# Designing a minibinder against an AA1-like domain

An isoleucine on a β-strand, followed by a glycine-rich loop, marks the site considered here on an AA1-like domain-containing protein from Botryosphaeriaceae. The binder is a 63-residue miniprotein that faces it with strands and loops. Every structure and binding outcome below comes from computation, not measurement.

Target sequence: MQFTPLTTAVLGFFLSSVSAMPTALLNRDVSTTQYEISTLKTHFMGKNSGIADGSWPPGSEFNSTIELVINYPSAVAESTIPETATCTANWVYGTHPDDWVLCDDANLAWKFTEFNTEASFTIEVGRKFSEGNVYTGSVRITSNRQDNDSWFTCIGGAPTTGINCNLDGIMSQQKSPIPVGIAPDPSASF

Starting binder: RKEKLEELRKLVKKYAENFYVDDKFGQISVRKKDIPGFSVKKIESKGFLVEDEYDPNFLFFLV

Here is the predicted structure of the unmutated complex.
Amino acid sequence: MQFTPLTTAVLGFFLSSVSAMPTALLNRDVSTTQYEISTLKTHFMGKNSGIADGSWPPGSEFNSTIELVINYPSAVAESTIPETATCTANWVYGTHPDDWVLCDDANLAWKFTEFNTEASFTIEVGRKFSEGNVYTGSVRITSNRQDNDSWFTCIGGAPTTGINCNLDGIMSQQKSPIPVGIAPDPSASF
Amino acid sequence: RKEKLEELRKLVKKYAENFYVDDKFGQISVRKKDIPGFSVKKIESKGFLVEDEYDPNFLFFLV
Repeated sequence: MQFTPLTTAVLGFFLSSVSAMPTALLNRDVSTTQYEISTLKTHFMGKNSGIADGSWPPGSEFNSTIELVINYPSAVAESTIPETATCTANWVYGTHPDDWVLCDDANLAWKFTEFNTEASFTIEVGRKFSEGNVYTGSVRITSNRQDNDSWFTCIGGAPTTGINCNLDGIMSQQKSPIPVGIAPDPSASF
Repeated sequence: RKEKLEELRKLVKKYAENFYVDDKFGQISVRKKDIPGFSVKKIESKGFLVEDEYDPNFLFFLV
């Protein structure tokens, strides 16, 4: 009994042992406390100027801007001190970027996804560990107490002033930092 | 939300003839020179928030 059934079970057991990956390796990309956005500020030149006909007087146009800061775990295995990346961009009025934008550390990047309005969109952050080894995660941003994702306070509607949004304002429902869960993303490249 | 913005609009109208309504954000802006300073506390007392540091020339009342 032990000779024949054990031999078959040993082969099956051996194959199971060979295929077993360390649980920590398979789960290491699941942590909401290691990646976070601590600063997110925008100044949009929205399509509507706040003047009655919605037009922008000539010479009043300005580029939209963003600043965000990503806190992330150190690449040094023994370090417990988070690193930061500062990401800034500007773009032509009335638009938004639709691809990855590098931070001041080129291994960190961000982009807009699901851009509904200047006050409602998804930010995706990415970290490249090596070529072809990118991890990404997304966070939904809404504004002015619209829902549980209302991180922003947005101020707008005065003529030609645009739309300013920031974290931790008087209309924000949630307080910074914004936790971002990341995971391996084989399709991401920057 | 819309009802609170209409309440705010009527309230601001008591103190200013010229102001700007933003339905998307539920906000009313008015030039500081176009509204008496004492009106801020009166509007705040009705439960509306005031932002006065975003632009040096404007007050913003928030729903």

Each mutant carries two substitutions in the binder. It is built from, and compared with, the best design so far, called the reference.

## Along the target's Ile155 to Pro159 stretch

Problem: Binder Asp22 rests against target Gly157 and hydrogen-bonds to its backbone, while binder Asp55 grazes target Thr161. Do D22L and D55R affect binding?

Solution: They seem to: predicted binding weakens, and the mutant cannot be placed reliably. Leucine's side chain cannot hydrogen-bond, a plausible cost, though Arg55 may contribute. The starting design remains the reference.

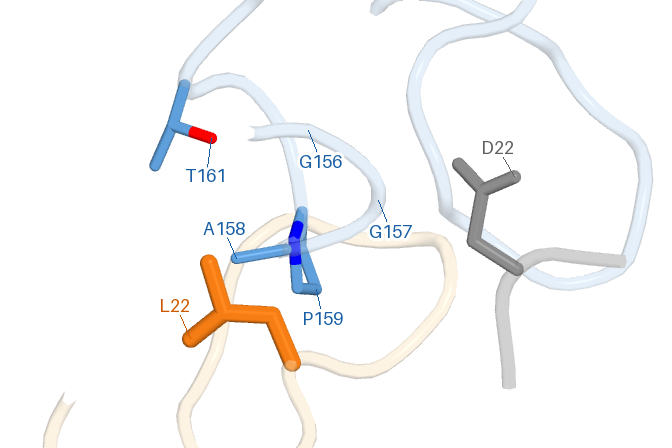
D22L overlaid on the reference pose near target Gly157, with the old side chain gray, the new one orange and target residues blue. Dashes in these pictures mark polar contacts in a single prediction; some don't hold up in repeat predictions, and the text doesn't count them.

Problem: D22W replaces the same partner of target Gly157, and F60S removes a strand 4 ring lying on target Ile155 and Ala158. Is the pair an improvement or a liability?

Solution: It is a predicted liability, with no dependable pose. Serine probably leaves nonpolar surface uncovered, and tryptophan is an unlikely stand-in for a small carboxylate.

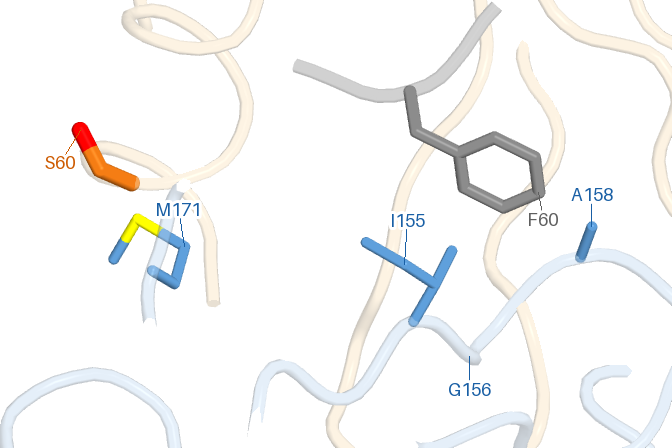
F60S overlaid on the reference pose beside target Ile155 and Ala158.

Problem: Binder Tyr20 meets target Pro159, while binder Phe25 reaches from a loop to target Ala119, Cys154, Gly156 and Ile163. True or false: the Y20Q, F25N mutant would outperform the reference.

Solution: False, it is expected to underperform. Its position is uncertain, but trading aromatic rings for smaller polar amides likely sacrifices hydrophobic packing.

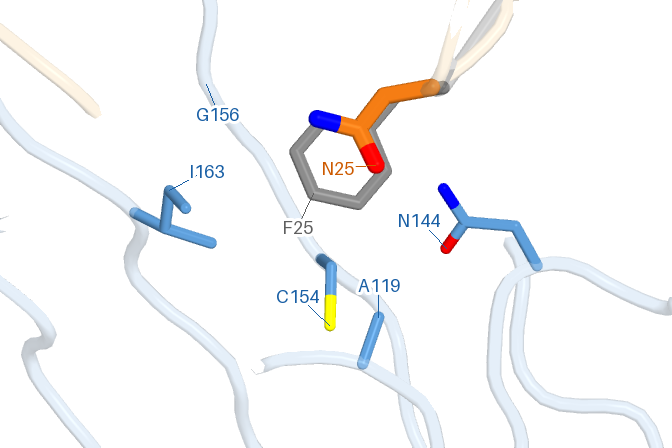
F25N superimposed on the reference pose among target Ala119, Cys154 and Ile163.

Problem: Y20K changes the ring on target Pro159, and E51K reverses the charge of a strand 3 residue touching target Ile155. Does this raise, lower or preserve binding?

Solution: It lowers predicted binding, and no clear docking emerges. Flexible, charged lysine may cover proline less well than a flat ring does, though either substitution could be responsible.

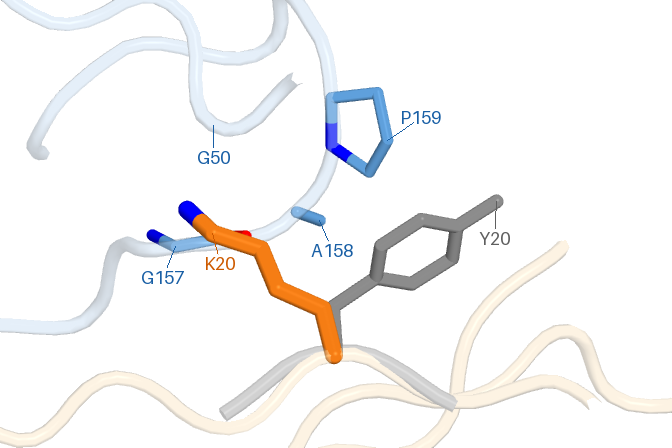
Y20K laid over the reference pose near target Gly50 and Pro159.

Problem: Binder Leu49 contacts target Ile170, and binder Phe58 covers target Ala158 and Pro159. Would the L49T, F58P mutant bind better or worse than the reference?

Solution: Worse, by prediction, with its placement unresolved. Proline lacks a backbone NH and may disturb strand 4, while threonine offers less nonpolar surface than leucine.

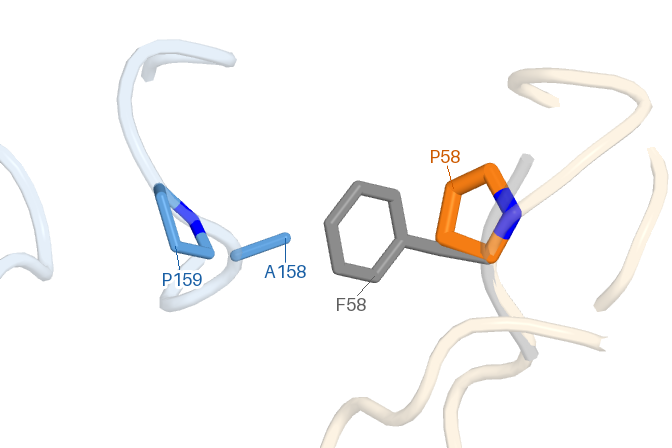
F58P overlaid on the reference pose beside target Ala158 and Pro159.

Problem: D22E lengthens the side chain bonded to target Gly157, and F60Y adds a hydroxyl to the ring on target Ile155 and Ala158. Would this mature affinity?

Solution: No, it erodes predicted affinity. There is no trustworthy pose to inspect, but the longer acid may miss its backbone partner, or the hydroxyl may be buried without one.

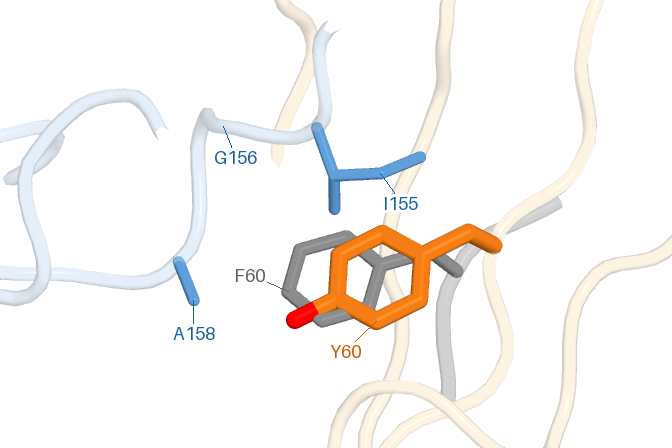
F60Y with target Ile155, Gly156 and Ala158.

## The loop facing target Asn164

Problem: Binder Tyr54 leans on target Ile155 and Asn164, hydrogen-bonding to Asn164 and the backbone of Thr161 and Gly162. Binder Ser39, in helix 2, has no lasting target contact. Do S39A and Y54I affect binding?

Solution: They appear to: predicted binding improves, and both substitutions enter the reference. Ile54 keeps the packing without the hydrogen bonds, and binder Phe25 now also reaches target Ile155. Nonpolar contact may be enough at position 54. Ala39 stays off the interface but could help by stabilizing its helix.

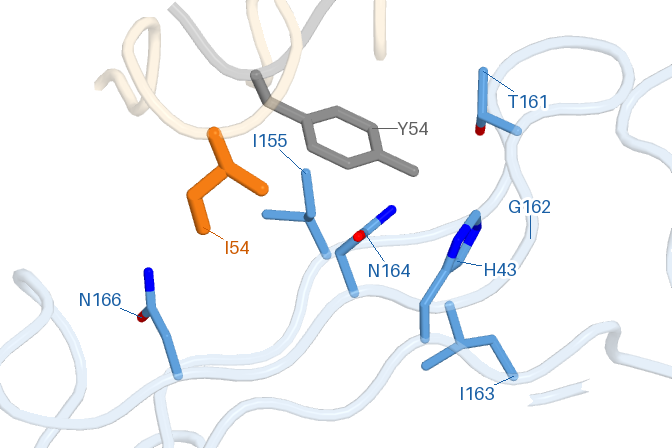
Y54I with target Ile155, Thr161, Gly162 and Asn164.

## The patch at target Ile170 and Met171

Problem: In this reference, Leu62 lies against target Ile170 and Met171, and Asp55 only brushes target Thr161. Do D55L and L62Y improve binding, or are they a liability?

Solution: They are a large predicted liability, leaving no reliable pose. Tyrosine's hydroxyl may suit this greasy patch poorly, or the binder's loop may depend on aspartate for its shape.

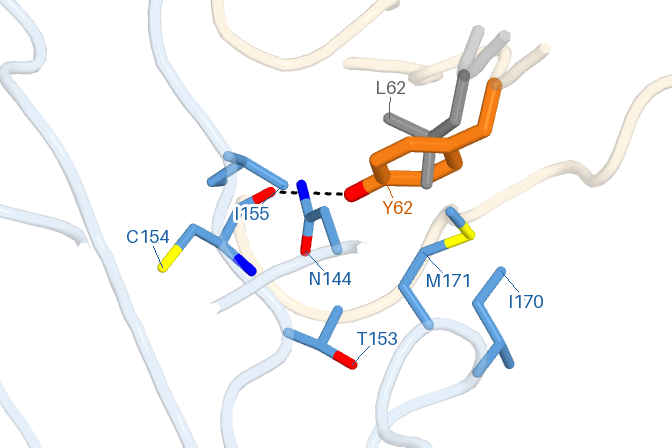
L62Y with target Ile155, Ile170 and Met171.

Problem: Y20W enlarges the ring on target Pro159, and L62W enlarges the residue on target Ile170 and Met171. True or false: this mutant would outperform the reference.

Solution: False, it is predicted to underperform. Both tryptophans keep the old partners, and Trp62 adds target Thr153 and Ile155. However, binder Asp22 stops packing against target Gly157, and binder Gln27 loses its hold on target Ile155 and the Cys154 backbone. The added bulk may displace these other contacts.

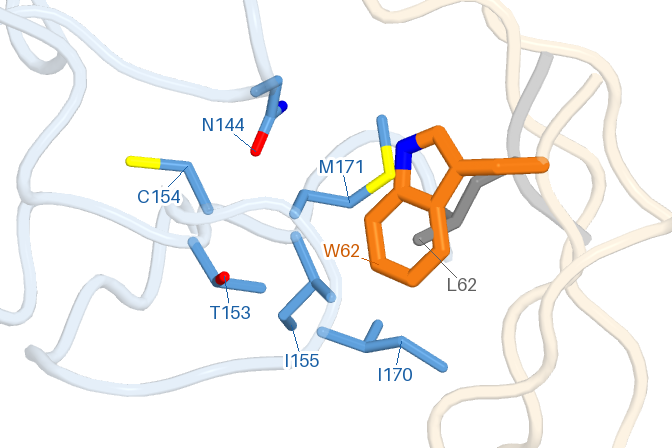
L62W with target Thr153, Ile155, Ile170 and Met171.

## Around the target's Cys154 and Ile155 strand

Problem: Binder Gln27, on strand 2, hydrogen-bonds to the backbone of target Cys154 and Gly156. Like binder Glu51, it touches target Ile155. Indicate whether Q27H with E51D raises, lowers or preserves binding.

Solution: It lowers computed binding. Both new residues still touch Ile155, but His27 bonds only to Cys154, and binder Phe25 slips off Ile155. Glutamine's flexible amide may bridge this backbone better than a rigid ring can, although Asp51 could share the blame.

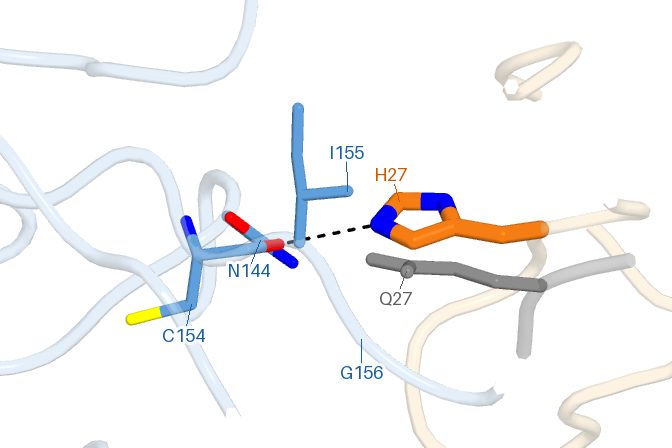
Q27H with target Cys154, Ile155 and Gly156.

Problem: Y20M replaces the ring on target Pro159. F25Y alters the ring nestled among target Ala119, Cys154, Ile155, Gly156 and Ile163. Would the mutant bind better or worse?

Solution: Far worse than the reference, according to the prediction, and without a settled pose. Burying a hydroxyl at position 25 may be costly, consistent with the earlier polar asparagine, but the effect of Met20 cannot be separated out.

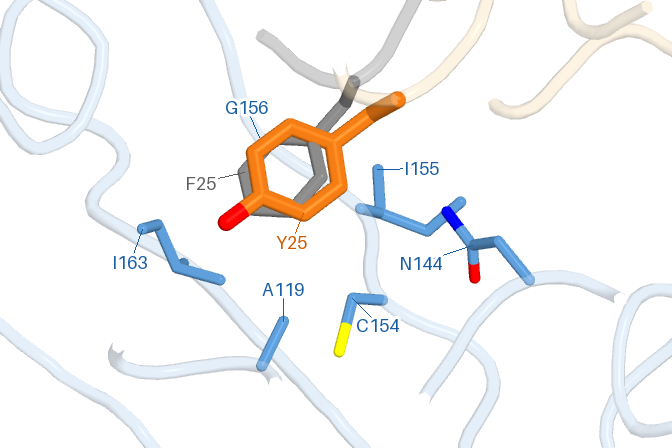
F25Y with target Ala119, Cys154 and Ile163.

Problem: Binder Glu51 sits against target Ile155, and binder Leu62 against target Ile170 and Met171. Would E51K with L62R count as affinity maturation?

Solution: No, predicted affinity erodes sharply. The new contacts are uncertain, but these nonpolar partners probably offer nothing to repay stripping water from arginine. Lys51 also appears in an earlier unfavorable mutant.

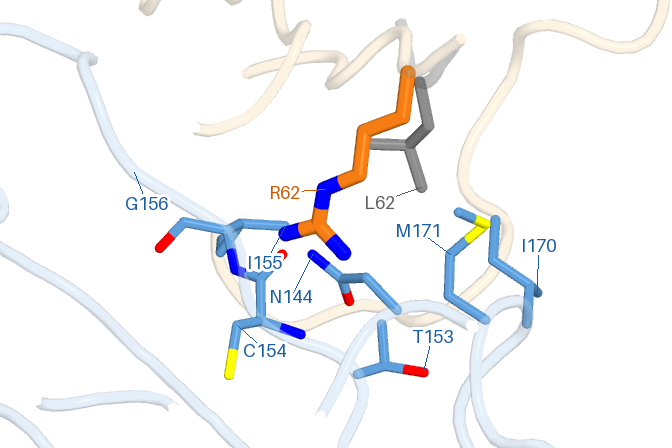
L62R superimposed on the reference pose near target Ile170 and Met171.

## The target's Gly156 to Ile163 segment

Problem: Binder Phe58 now covers target Ala158, Pro159 and Thr161, while binder Phe60 covers target Ile155, Gly156 and Ala158. Say whether F58I and F60H affect binding.

Solution: They seem to: modelled binding weakens greatly, and no convincing arrangement results. The neighboring phenylalanines likely form a broad nonpolar platform for the target's loop, which branched isoleucine and polar histidine reproduce poorly.

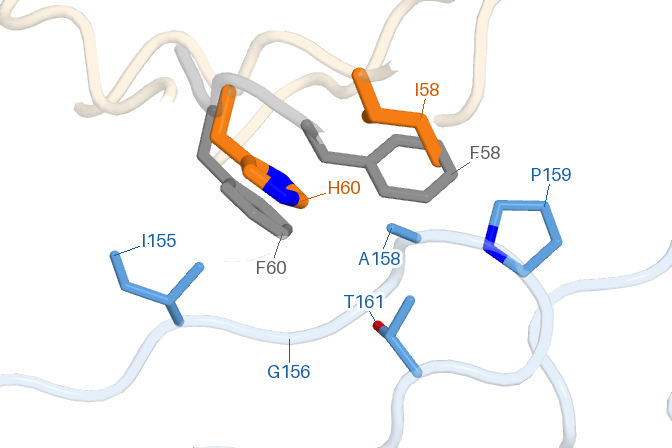
F60H and F58I with target Ile155, Ala158, Pro159 and Thr161.

Problem: D55S changes the residue skimming target Thr161, and F60I replaces the ring over target Ile155, Gly156 and Ala158. Improvement or liability?

Solution: A severe liability, as computed. Ser55 has no steady partner, and Ile60 reaches only Ile155. Binder Asp22, Ser29 and Phe58 lose their packing against target Gly157, Ala158 and Pro159, respectively. Binder Tyr20 gains target Ala158, Ser29 shifts to Gly157, and binder Glu51 bonds to the target's Ile170 backbone. These gains apparently do not compensate, suggesting that position 60 needs breadth as well as hydrophobicity.

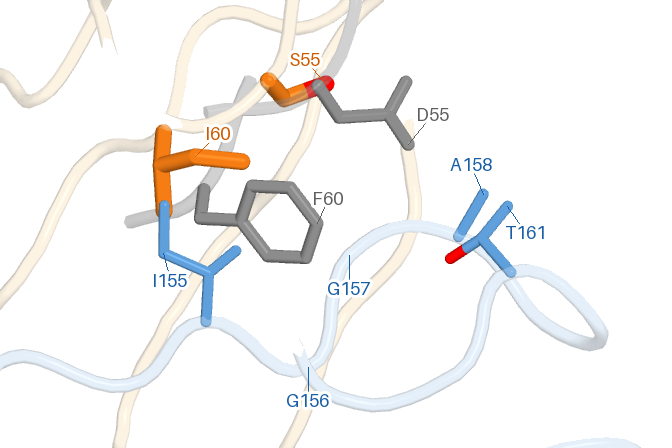
F60I and D55S with target Ile155, Gly156, Ala158 and Thr161.

Problem: In the binder's loops, Lys24 makes glancing contact with target Glu118, and Pro36 has no regular target partner. True or false: the K24R, P36S mutant would outperform the reference.

Solution: True, it is predicted to, and both substitutions carry forward. Arg24 settles against target Ile163, so its flat guanidinium group may be supplying packing rather than a salt bridge. Ser36 remains out of contact, though an effect on its loop is possible.

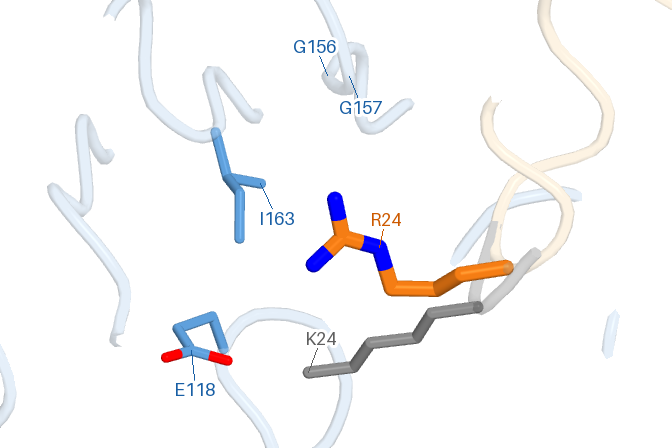
K24R with target Glu118 and Ile163.

Problem: Binder Tyr20 rests on target Pro159, and binder Phe60 on target Ile155, Gly156 and Ala158. Do Y20V and F60P raise, lower or preserve binding?

Solution: They lower predicted binding steeply, and the pose is undetermined. Both positions lose aromatic surface, and proline may again distort strand 4.

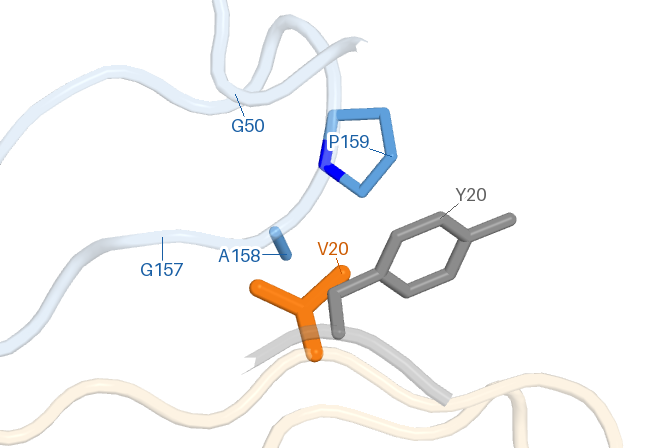
Y20V laid over the reference pose near target Ala158 and Pro159.

Problem: V40I changes a helix 2 residue with no persistent target contact, and F60W enlarges the ring on target Ile155, Gly156 and Ala158. Would this mutant bind better or worse?

Solution: Better than the reference, by prediction, and both substitutions are kept. Trp60 holds Ile155 and Ala158, extends to target Thr161 and hydrogen-bonds to the Gly156 backbone. Its indole plausibly combines a broad face with a well-placed NH, as tyrosine and histidine may not. Ile40 stays clear of the target but could contribute indirectly.

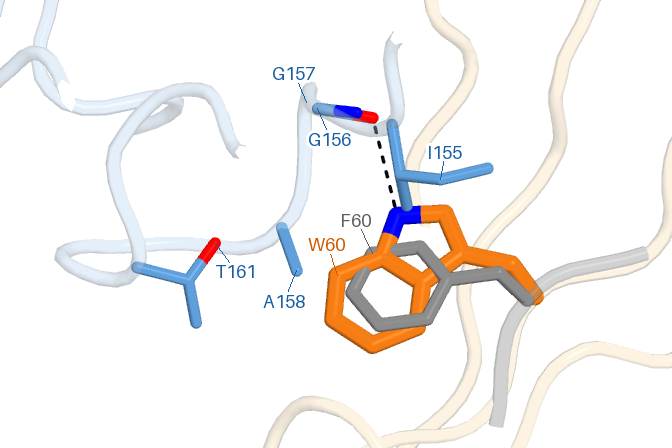
F60W with target Ile155, Gly156, Ala158 and Thr161.

## The whole interface

The best design carries K24R, P36S, S39A, V40I, Y54I and F60W. It is predicted to bind far better than the start, with a confidently modelled interface.

Final binder: RKEKLEELRKLVKKYAENFYVDDRFGQISVRKKDISGFAIKKIESKGFLVEDEIDPNFLWFLV

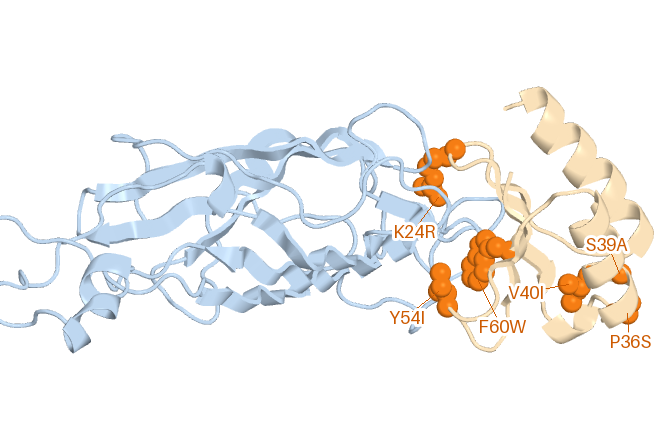
The final complex, with the target pale blue, the binder pale orange and side chains that differ from the start as orange spheres.

Because the substitutions come in pairs, preferences at single positions are inferences. The predictions favor nonpolar cover around target Ile155 and the loop after it. On the binder, that means tryptophan at 60, phenylalanine at 25 and 58, and tyrosine at 20 against target Pro159. Aliphatic side chains complete the cover, with isoleucine at 54 and leucines at 49 and 62 facing target Ile170. Arginine at 24 adds contact with target Ile163.

The favored hydrogen bonds go to the target's backbone: binder Asp22 to Gly157, Gln27 to Cys154 and Gly156, and Trp60 to Gly156. Length and geometry seem to matter here, since even conservative replacements appear in mutants with weaker predicted binding.

The predictions argue against proline in strand 4, smaller side chains in place of the aromatic rings, polar groups at 25 or 62, lysine at 51, and extra bulk that gains contact at the expense of a backbone hydrogen bond.